The target was the C-terminal specificity domain-containing protein of the Type ISP restriction-modification enzyme LLaBIII: MIQQQFSKIFWKQYLLLEKDFLETDEYVTIDKSNYSTFSSRYTYLFLNICSEIDSLAEEYCKVVDPASKPKNILQKMSVIVTNDSRIKDQTISTKYPYEKINVVPFANFGAEAAGWWKDYNQVKHFRADKPENGIPNYQLANLKNVIHALAALNILCTNLYKKLEDSQVELEPSKLFE

The starting design was a 76-residue minibinder: SLSSSSITTKPYEVEYEEDGKTKTVKIEVTYDEDNISEEKIDELIEKMKKKFKSKEELDDAIEMLQDNYNVDIKIK

Backbone model:
Amino acid sequence: MIQQQFSKIFWKQYLLLEKDFLETDEYVTIDKSNYSTFSSRYTYLFLNICSEIDSLAEEYCKVVDPASKPKNILQKMSVIVTNDSRIKDQTISTKYPYEKINVVPFANFGAEAAGWWKDYNQVKHFRADKPENGIPNYQLANLKNVIHALAALNILCTNLYKKLEDSQVELEPSKLFE
Amino acid sequence: SLSSSSITTKPYEVEYEEDGKTKTVKIEVTYDEDNISEEKIDELIEKMKKKFKSKEELDDAIEMLQDNYNVDIKIK
């Protein structure tokens, strides 16, 4: 895959998901004080962003280690981080005019998936469930988890783009992250 | 990456409901002992086994465990 194809398939999809997320700012300000806010719109975004992360991570693995056959997100991220160790601790930040939020979405990926990815699996597979001593699973589709997922997708997109064969197509900048 | 001797497979029996009947199946969980303990695997499987669950819910739980904890689970 070359940079031009990447832009049409993956970066265009990222920008669409980002645009849909930014439209929620009119109703719920993108701010840490709203992190626990859940909604059906966040469910839609969360599920679609994480599905895209899984697809992009698979493509990333094909580029950096074509012989690998990773079966889950942890195996995919292990291949990716082995090739691009910076991603583990990569910080991404919201830019003006949004309130400043710094996230390190892959910091807690390791032996187990990060909490936002575990929450995604609860929403994906068991949305109607309520743990005895926890919140109902559908409420895990909240602002905090959506921002972490979107940041993770951005990080994977931009790092994979740099590894692809040059095609003189520049990525349209993110409106949210710097 | 050189130590395949840390890879362990442990069998479990799990139940699901199909057509009003309880069915018992065997699963085999393969995991890396350097990554996750047998005690943690036992805990995860015990939480999964609570109450009757459909085949669809069993398949969903298996998929989730594989994705969150890097384990391989096969139904026998």

The site combined target helix residues, including Ile73, Trp117, Lys118, Asn121 and His125, with loop residues such as Asn72, Ala111 to Ala113 and Phe126. The binder met it mainly through its second helix and the following loop. All structures here were modeled, so every effect on binding is a prediction, not a measurement.

## Design 1: E63L+D67F+N68W

In the binder's second helix, Glu63 lay against target His125. Binder Asp67 hydrogen-bonded to target Trp117, Asn121 and the Ile73 backbone, while binder Asn68 bonded to target Asn121 and the Ala113 backbone.

Our calculations indicated that these swaps strongly disfavored complex formation. No reliable pose emerged, but bulky rings probably fitted poorly where short polar side chains had satisfied the target's hydrogen-bonding groups.

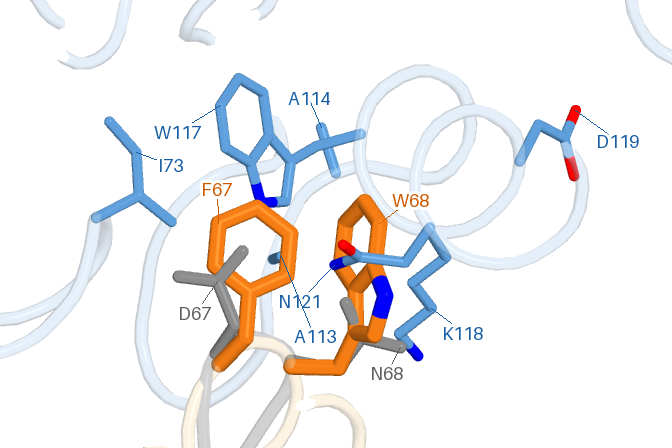
N68W and D67F are overlaid on the earlier pose near target Ile73, Trp117 and Asn121, with old side chains gray, new ones orange and target residues blue. In every panel, a dashed line is a polar contact in that particular model; the description keeps to bonds found in a majority of the models.

## Design 2: N35W+K40M+D60L

Binder loop residue Asn35 rested on target Ala111, and first-helix Lys40 grazed target Glu112. Second-helix Asp60 hydrogen-bonded to target His125 and touched Phe126.

The predicted effect on binding was highly unfavorable. The model could not place this binder with confidence. Leucine cannot reproduce aspartate's side-chain hydrogen bond, which was one possible cost.

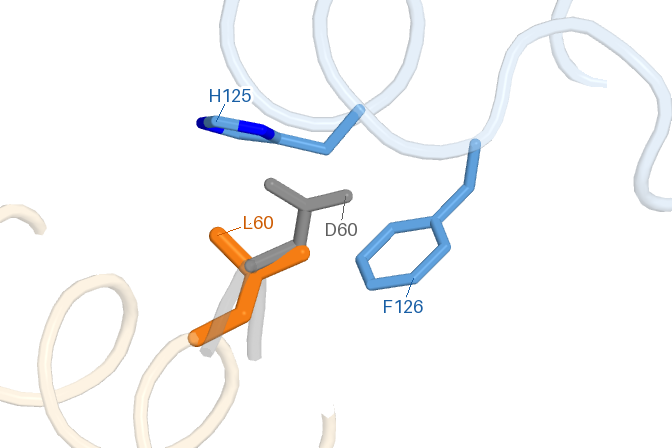
D60L is shown beside target His125 and Phe126.

## Design 3: N35D+A61Q+Y69F

Binder Asn35 contacted target Ala111. On the second helix, Ala61 scarcely reached target Phe126, and Tyr69 lay against target Glu112 and Lys118.

This variant was predicted to bind worse. Binder Gln61 reached target Phe126, but Asp35 loosened from target Ala111 and Phe69 lost target Lys118. Hydrogen bonds to target His125, Asn72 and the Ile73 backbone also disappeared, suggesting that added packing did not repay a disturbed polar network.

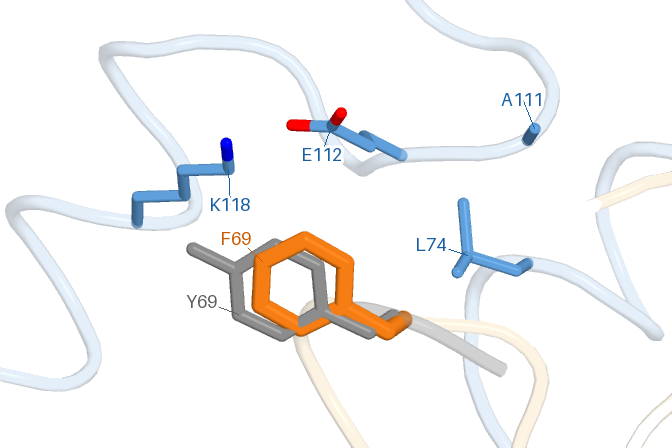
Y69F is shown with target Leu74, Ala111, Glu112 and Lys118.

## Design 4: A61R+Q66G+N68M

Along the binder's second helix, Ala61 brushed target Phe126, Gln66 bonded through its backbone to target Asn72, and Asn68 bonded to target Asn121 and Ala113.

Here, the modeled binding was much worse. Binder Arg61 packed against target Phe126, and Gly66 kept the backbone bond. Met68 touched target Asn121 without hydrogen-bonding to it, and binder Asp60 lost its bond to target His125. Those losses may have mattered, as may glycine's tendency to destabilize helices.

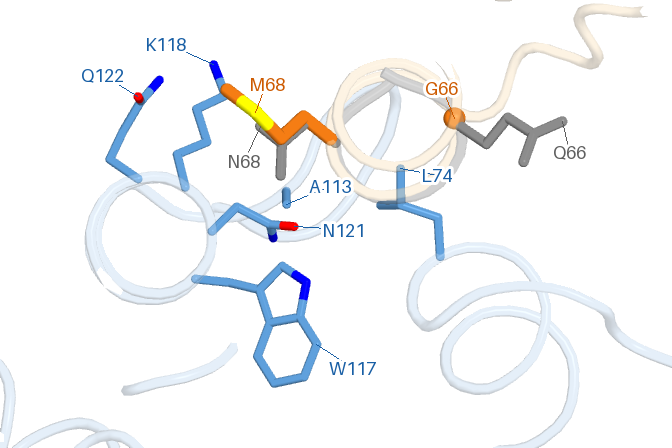
N68M and Q66G are shown near target Ala113, Trp117, Lys118 and Asn121.

## Design 5: E57K+E63D+N68S

The binder's second-helix Glu57 skimmed target Phe126, and Glu63 leaned on target His125. Binder Asn68 combined its hydrogen bonds with packing against target Lys118.

With these swaps in place, predicted binding was weaker than for the working design. Binder Lys57 gained contact with target Phe126, but Asp63 hardly reached target His125. Ser68 preserved the hydrogen bonds yet lost target Lys118. The shorter side chains probably left the interface less well filled.

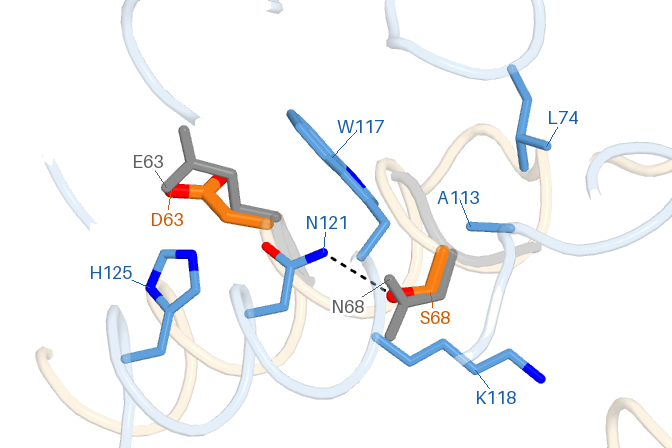
N68S and E63D are shown with target Ala113, Lys118, Asn121 and His125.

## Design 6: Q66N+D67E+V71I

Binder Gln66 made a backbone bond to target Asn72, which loop residue Val71 only grazed. Binder Asp67 bonded to target Ile73, Trp117 and Asn121.

The calculations indicated that this combination greatly disfavored binding. Binder Asn66 kept its backbone bond, but Ile71 had no lasting contact and Asn70 lost its bond to target Asn72. Glu67 gave up the bonds to target Ile73 and Trp117 and approached the negatively charged target Asp54. An extra methylene apparently misplaced the carboxylate, so even a conservative swap could be disruptive.

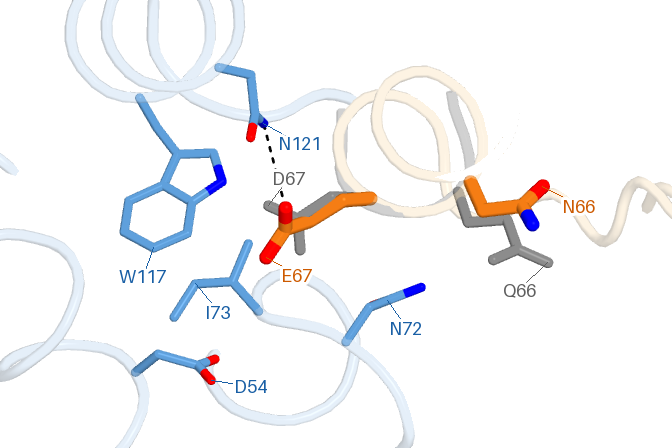
D67E and Q66N are shown among target Asp54, Asn72, Ile73, Trp117 and Asn121.

## Design 7: D60Y+E63K+N70W

Binder Asp60 and Glu63 both contacted target His125. Just past the second helix, binder Asn70 hydrogen-bonded to target Asn72 and Gln75 and rested against Leu74.

The computed effect was very unfavorable for binding. Without a trustworthy pose, the cause remained uncertain. Removing the acids beside target His125 or replacing a compact amide with tryptophan could each have contributed.

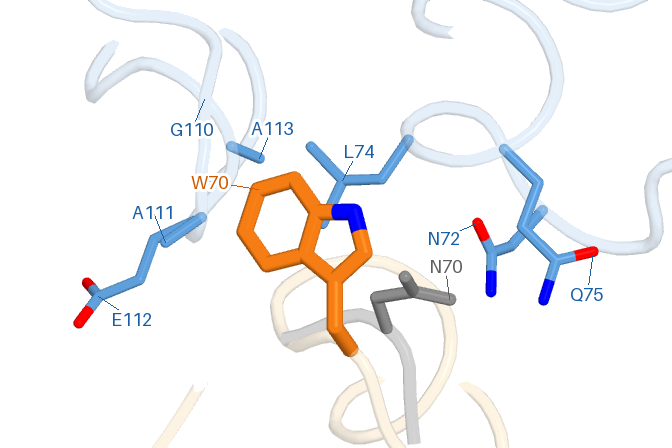
N70W is overlaid on the earlier pose near target Asn72, Leu74 and Gln75.

## Design 8: E57G+E63I+N68D

Binder Glu57 lightly touched target Phe126, Glu63 packed against target His125, and Asn68 sat by target Ala113, Lys118 and Asn121.

The variant was expected to bind less well. Binder Ile63 still touched target His125, Asp68 retained the hydrogen bonds, and Gly57 stayed marginal. The contacts did not explain the decline, though glycine in a helix or a partly buried new charge might have carried a cost.

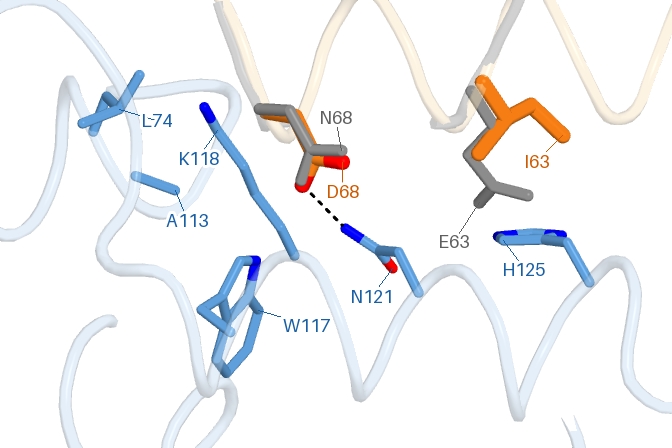
N68D and E63I are shown with target Ala113, Lys118, Asn121 and His125.

## Design 9: N35S+Q66E+Y69R

Binder Asn35 touched target Ala111, the Gln66 backbone bonded to target Asn72, and Tyr69 rested against target Glu112 and Lys118.

This time, predicted binding fell sharply. The binder adopted a different pose, with Ser35 bonding to target Ala113 and Asn121, Arg69 bonding to target Gln122, Ile135 and Asn137, and Glu66 out of contact. These new bonds evidently did not compensate for leaving the original arrangement.

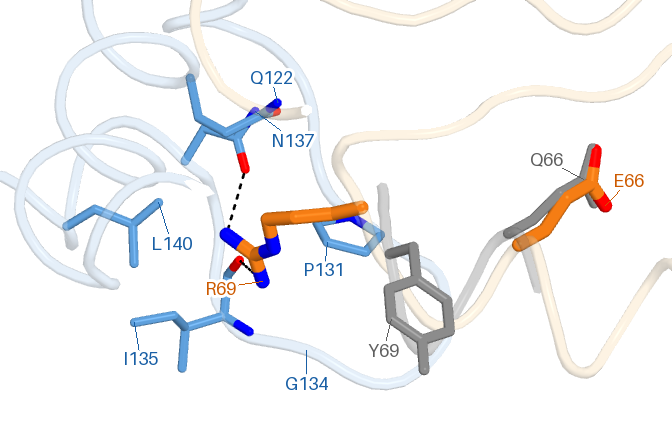
Y69R and Q66E are shown near target Gln122, Pro131, Ile135 and Asn137, with the old binder overlaid on the new pose.

## Design 10: K40A+E57D+Y69H

Binder Lys40 and Glu57 made only glancing contact with target Glu112 and Phe126, respectively. Binder Tyr69 spanned target Glu112 and Lys118.

With these swaps, modeled binding was weaker than for the working design. Binder Ala40 lost contact, and Asp57 remained peripheral. His69, like Phe69 earlier, kept target Glu112 but lost Lys118, suggesting that tyrosine's full reach was useful.

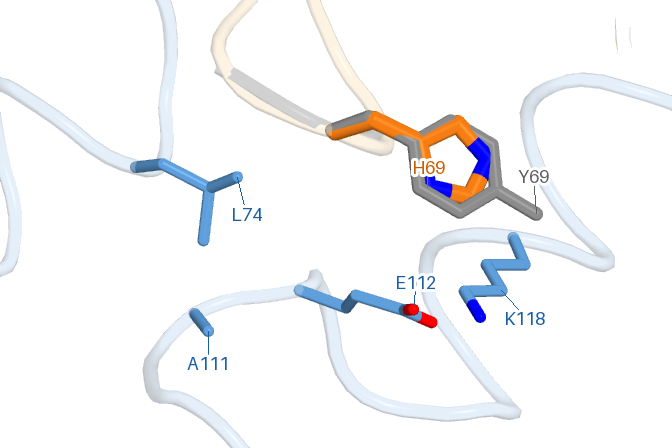
Y69H is shown beside target Leu74, Ala111, Glu112 and Lys118.

## Design 11: N35M+N68L+V71N

Binder loop residues Asn35 and Val71 sat against target Ala111 and at the edge of target Asn72, respectively. Binder Asn68 hydrogen-bonded to target Asn121 and Ala113.

Our calculations indicated that complex formation was heavily disfavored. No dependable pose was found. Leucine resembles asparagine in size but lacks its polar amide, so an unsatisfied target Asn121 was a plausible contributor.

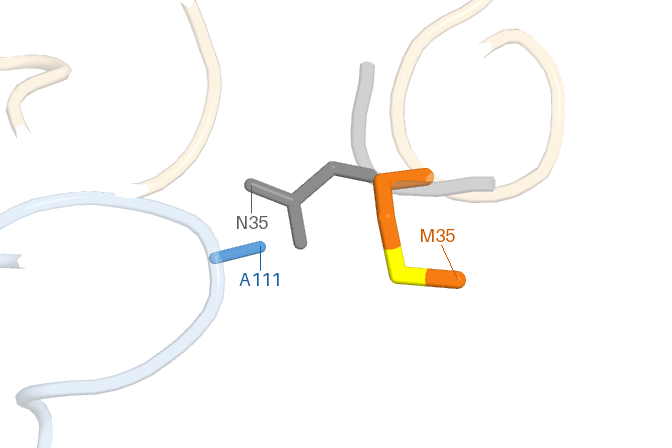
N35M is overlaid on the earlier pose next to target Ala111.

## Design 12: S1G+K51Q+E57S

Neither the binder's terminal Ser1 nor its first-helix Lys51 had a steady target contact. Binder Glu57 skimmed target Phe126.

The predicted effect was favorable for binding, and this became the working design. Binder Gln51 hydrogen-bonded to target Gln122 and packed against Phe126, while Gly1 stayed out of contact and Ser57 remained marginal. Binder Ala61 and Met64 also gained packing on target Phe126 and Gln122, respectively. Glutamine's neutral amide, able to donate and accept hydrogen bonds, was the likeliest contributor, although it was never tested alone.

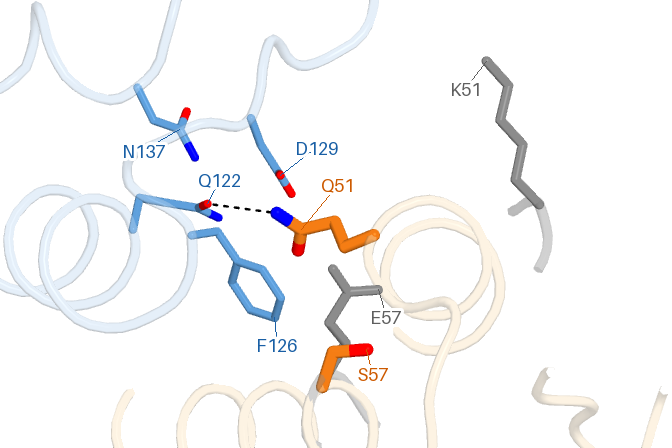
K51Q and E57S are shown near target Gln122, Phe126, Asp129 and Asn137, with the old binder overlaid on the new pose.

## Design 13: Q66E+D67N+N70G

Binder Gln66 and Asn70 both hydrogen-bonded to target Asn72, with Asn70 also reaching target Gln75. Binder Asp67 bonded to target Trp117, Asn121 and the Ile73 backbone.

This variant was predicted to bind far worse than the new working design. Binder Asn67 kept its bonds to target Trp117 and Asn121 but lost Ile73, while Glu66 and Gly70 only brushed the target. The grip on target Asn72 to Gln75 was largely gone, probably because position 67 lost its carboxylate and position 70 its side chain.

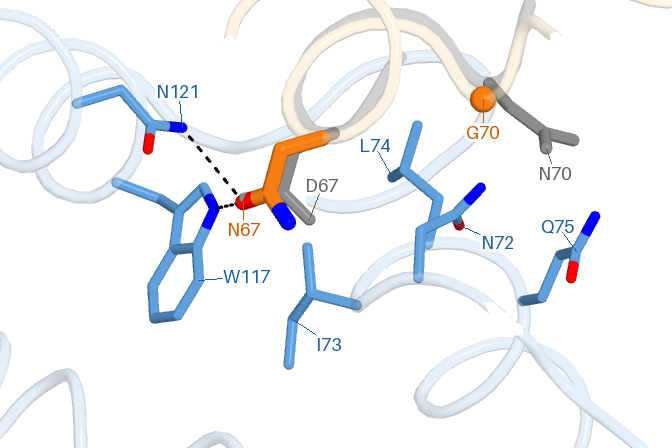
D67N and N70G are shown with target Asn72 to Gln75, Trp117 and Asn121.

## Design 14: E18K+I36H+Q66E

Binder Glu18, in the first strand, and Ile36, in a loop, had no persistent target contacts. Binder Gln66 made its backbone bond to target Asn72.

In this case, modeled binding improved, and the swaps joined the working design. Binder His36 packed on target Ala111 and hydrogen-bonded to its backbone, something isoleucine's side chain cannot do. Nearby, binder Asn35 packed on target Ala111 and Lys40 formed a salt bridge with target Glu112, while Asn70 gained packing on target Gln75.

Binder Lys18 made no steady contact, and Glu66 kept the backbone bond. His36 may have secured this edge of the site, though its effect was not isolated. Q66E had also appeared in designs 9 and 13, so their losses probably depended on the accompanying swaps.

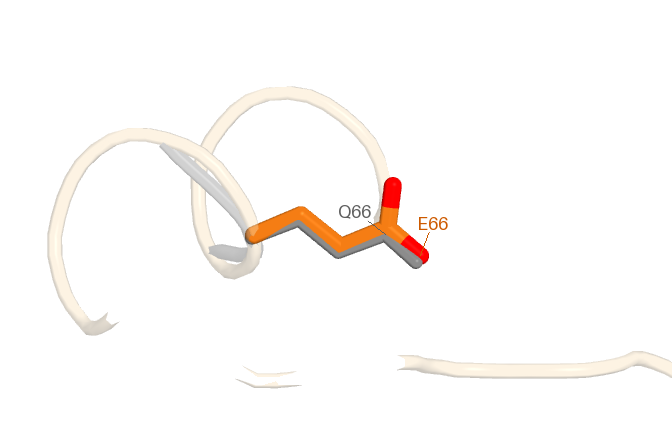
Q66E is shown with no target residue close enough to be drawn.

## Design 15: S57E+Y69E+N70A

Binder Ser57 grazed target Phe126, and Tyr69 packed against target Glu112 and Lys118. Binder Asn70 bonded to target Asn72 and Gln75.

With these swaps in place, predicted binding was weaker than for the working design. Binder Glu69 formed a salt bridge with target Lys118 but also approached the like-charged target Glu112. Ala70 traded its former bonds for a backbone bond to target Ala111, and Glu57 stayed peripheral. Binder His36, Lys40 and Asp60 lost their polar links to the target, suggesting that the new bridge was outweighed by repulsion and wider disruption.

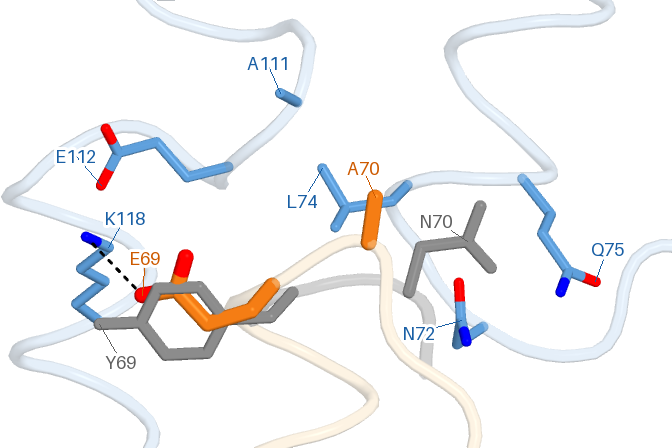
Y69E and N70A are shown with target Asn72, Gln75, Ala111, Glu112 and Lys118.

## What the predictions favored

Design 14 was the best overall and was predicted to bind far better than the start, with a confidently modeled interface. It carried S1G+E18K+I36H+K51Q+E57S+Q66E.

Its sequence was: GLSSSSITTKPYEVEYEKDGKTKTVKIEVTYDEDNHSEEKIDELIEKMKKQFKSKESLDDAIEMLEDNYNVDIKIK

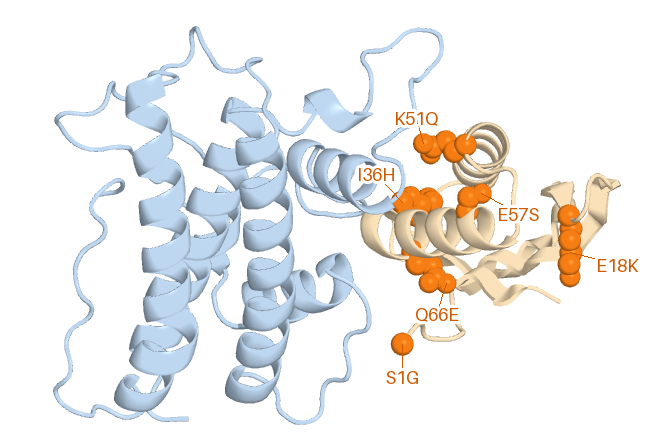
The final complex is shown with the target pale blue, the binder pale orange and side chains differing from the start as orange spheres.

Because swaps always came in groups, preferences at single positions remained inferences. The predictions favored a compact polar core on the binder: Asp67 facing target Ile73, Trp117 and Asn121, Asn68 facing target Ala113, Lys118 and Asn121, and Asn70 facing target Asn72 and Gln75. Binder Tyr69 supplied a long aromatic side chain across target Glu112 and Lys118. Further along, binder Asp60 bonded to target His125, Met64 packed against target Asn121, Gln122 and Phe126, and Glu63 formed a salt bridge with target Lys124 in the final model.

Predicted gains came with polar additions at the edges: binder Gln51 toward target Gln122 and Phe126, and binder His36 toward target Ala111, with Lys40 pairing with target Glu112. The predictions argued against bulky or hydrophobic replacements for the core's hydrogen-bonding residues, a longer or neutral side chain at binder position 67, shortening positions 69 and 70, and placing acids close to target Asp54 or Glu112.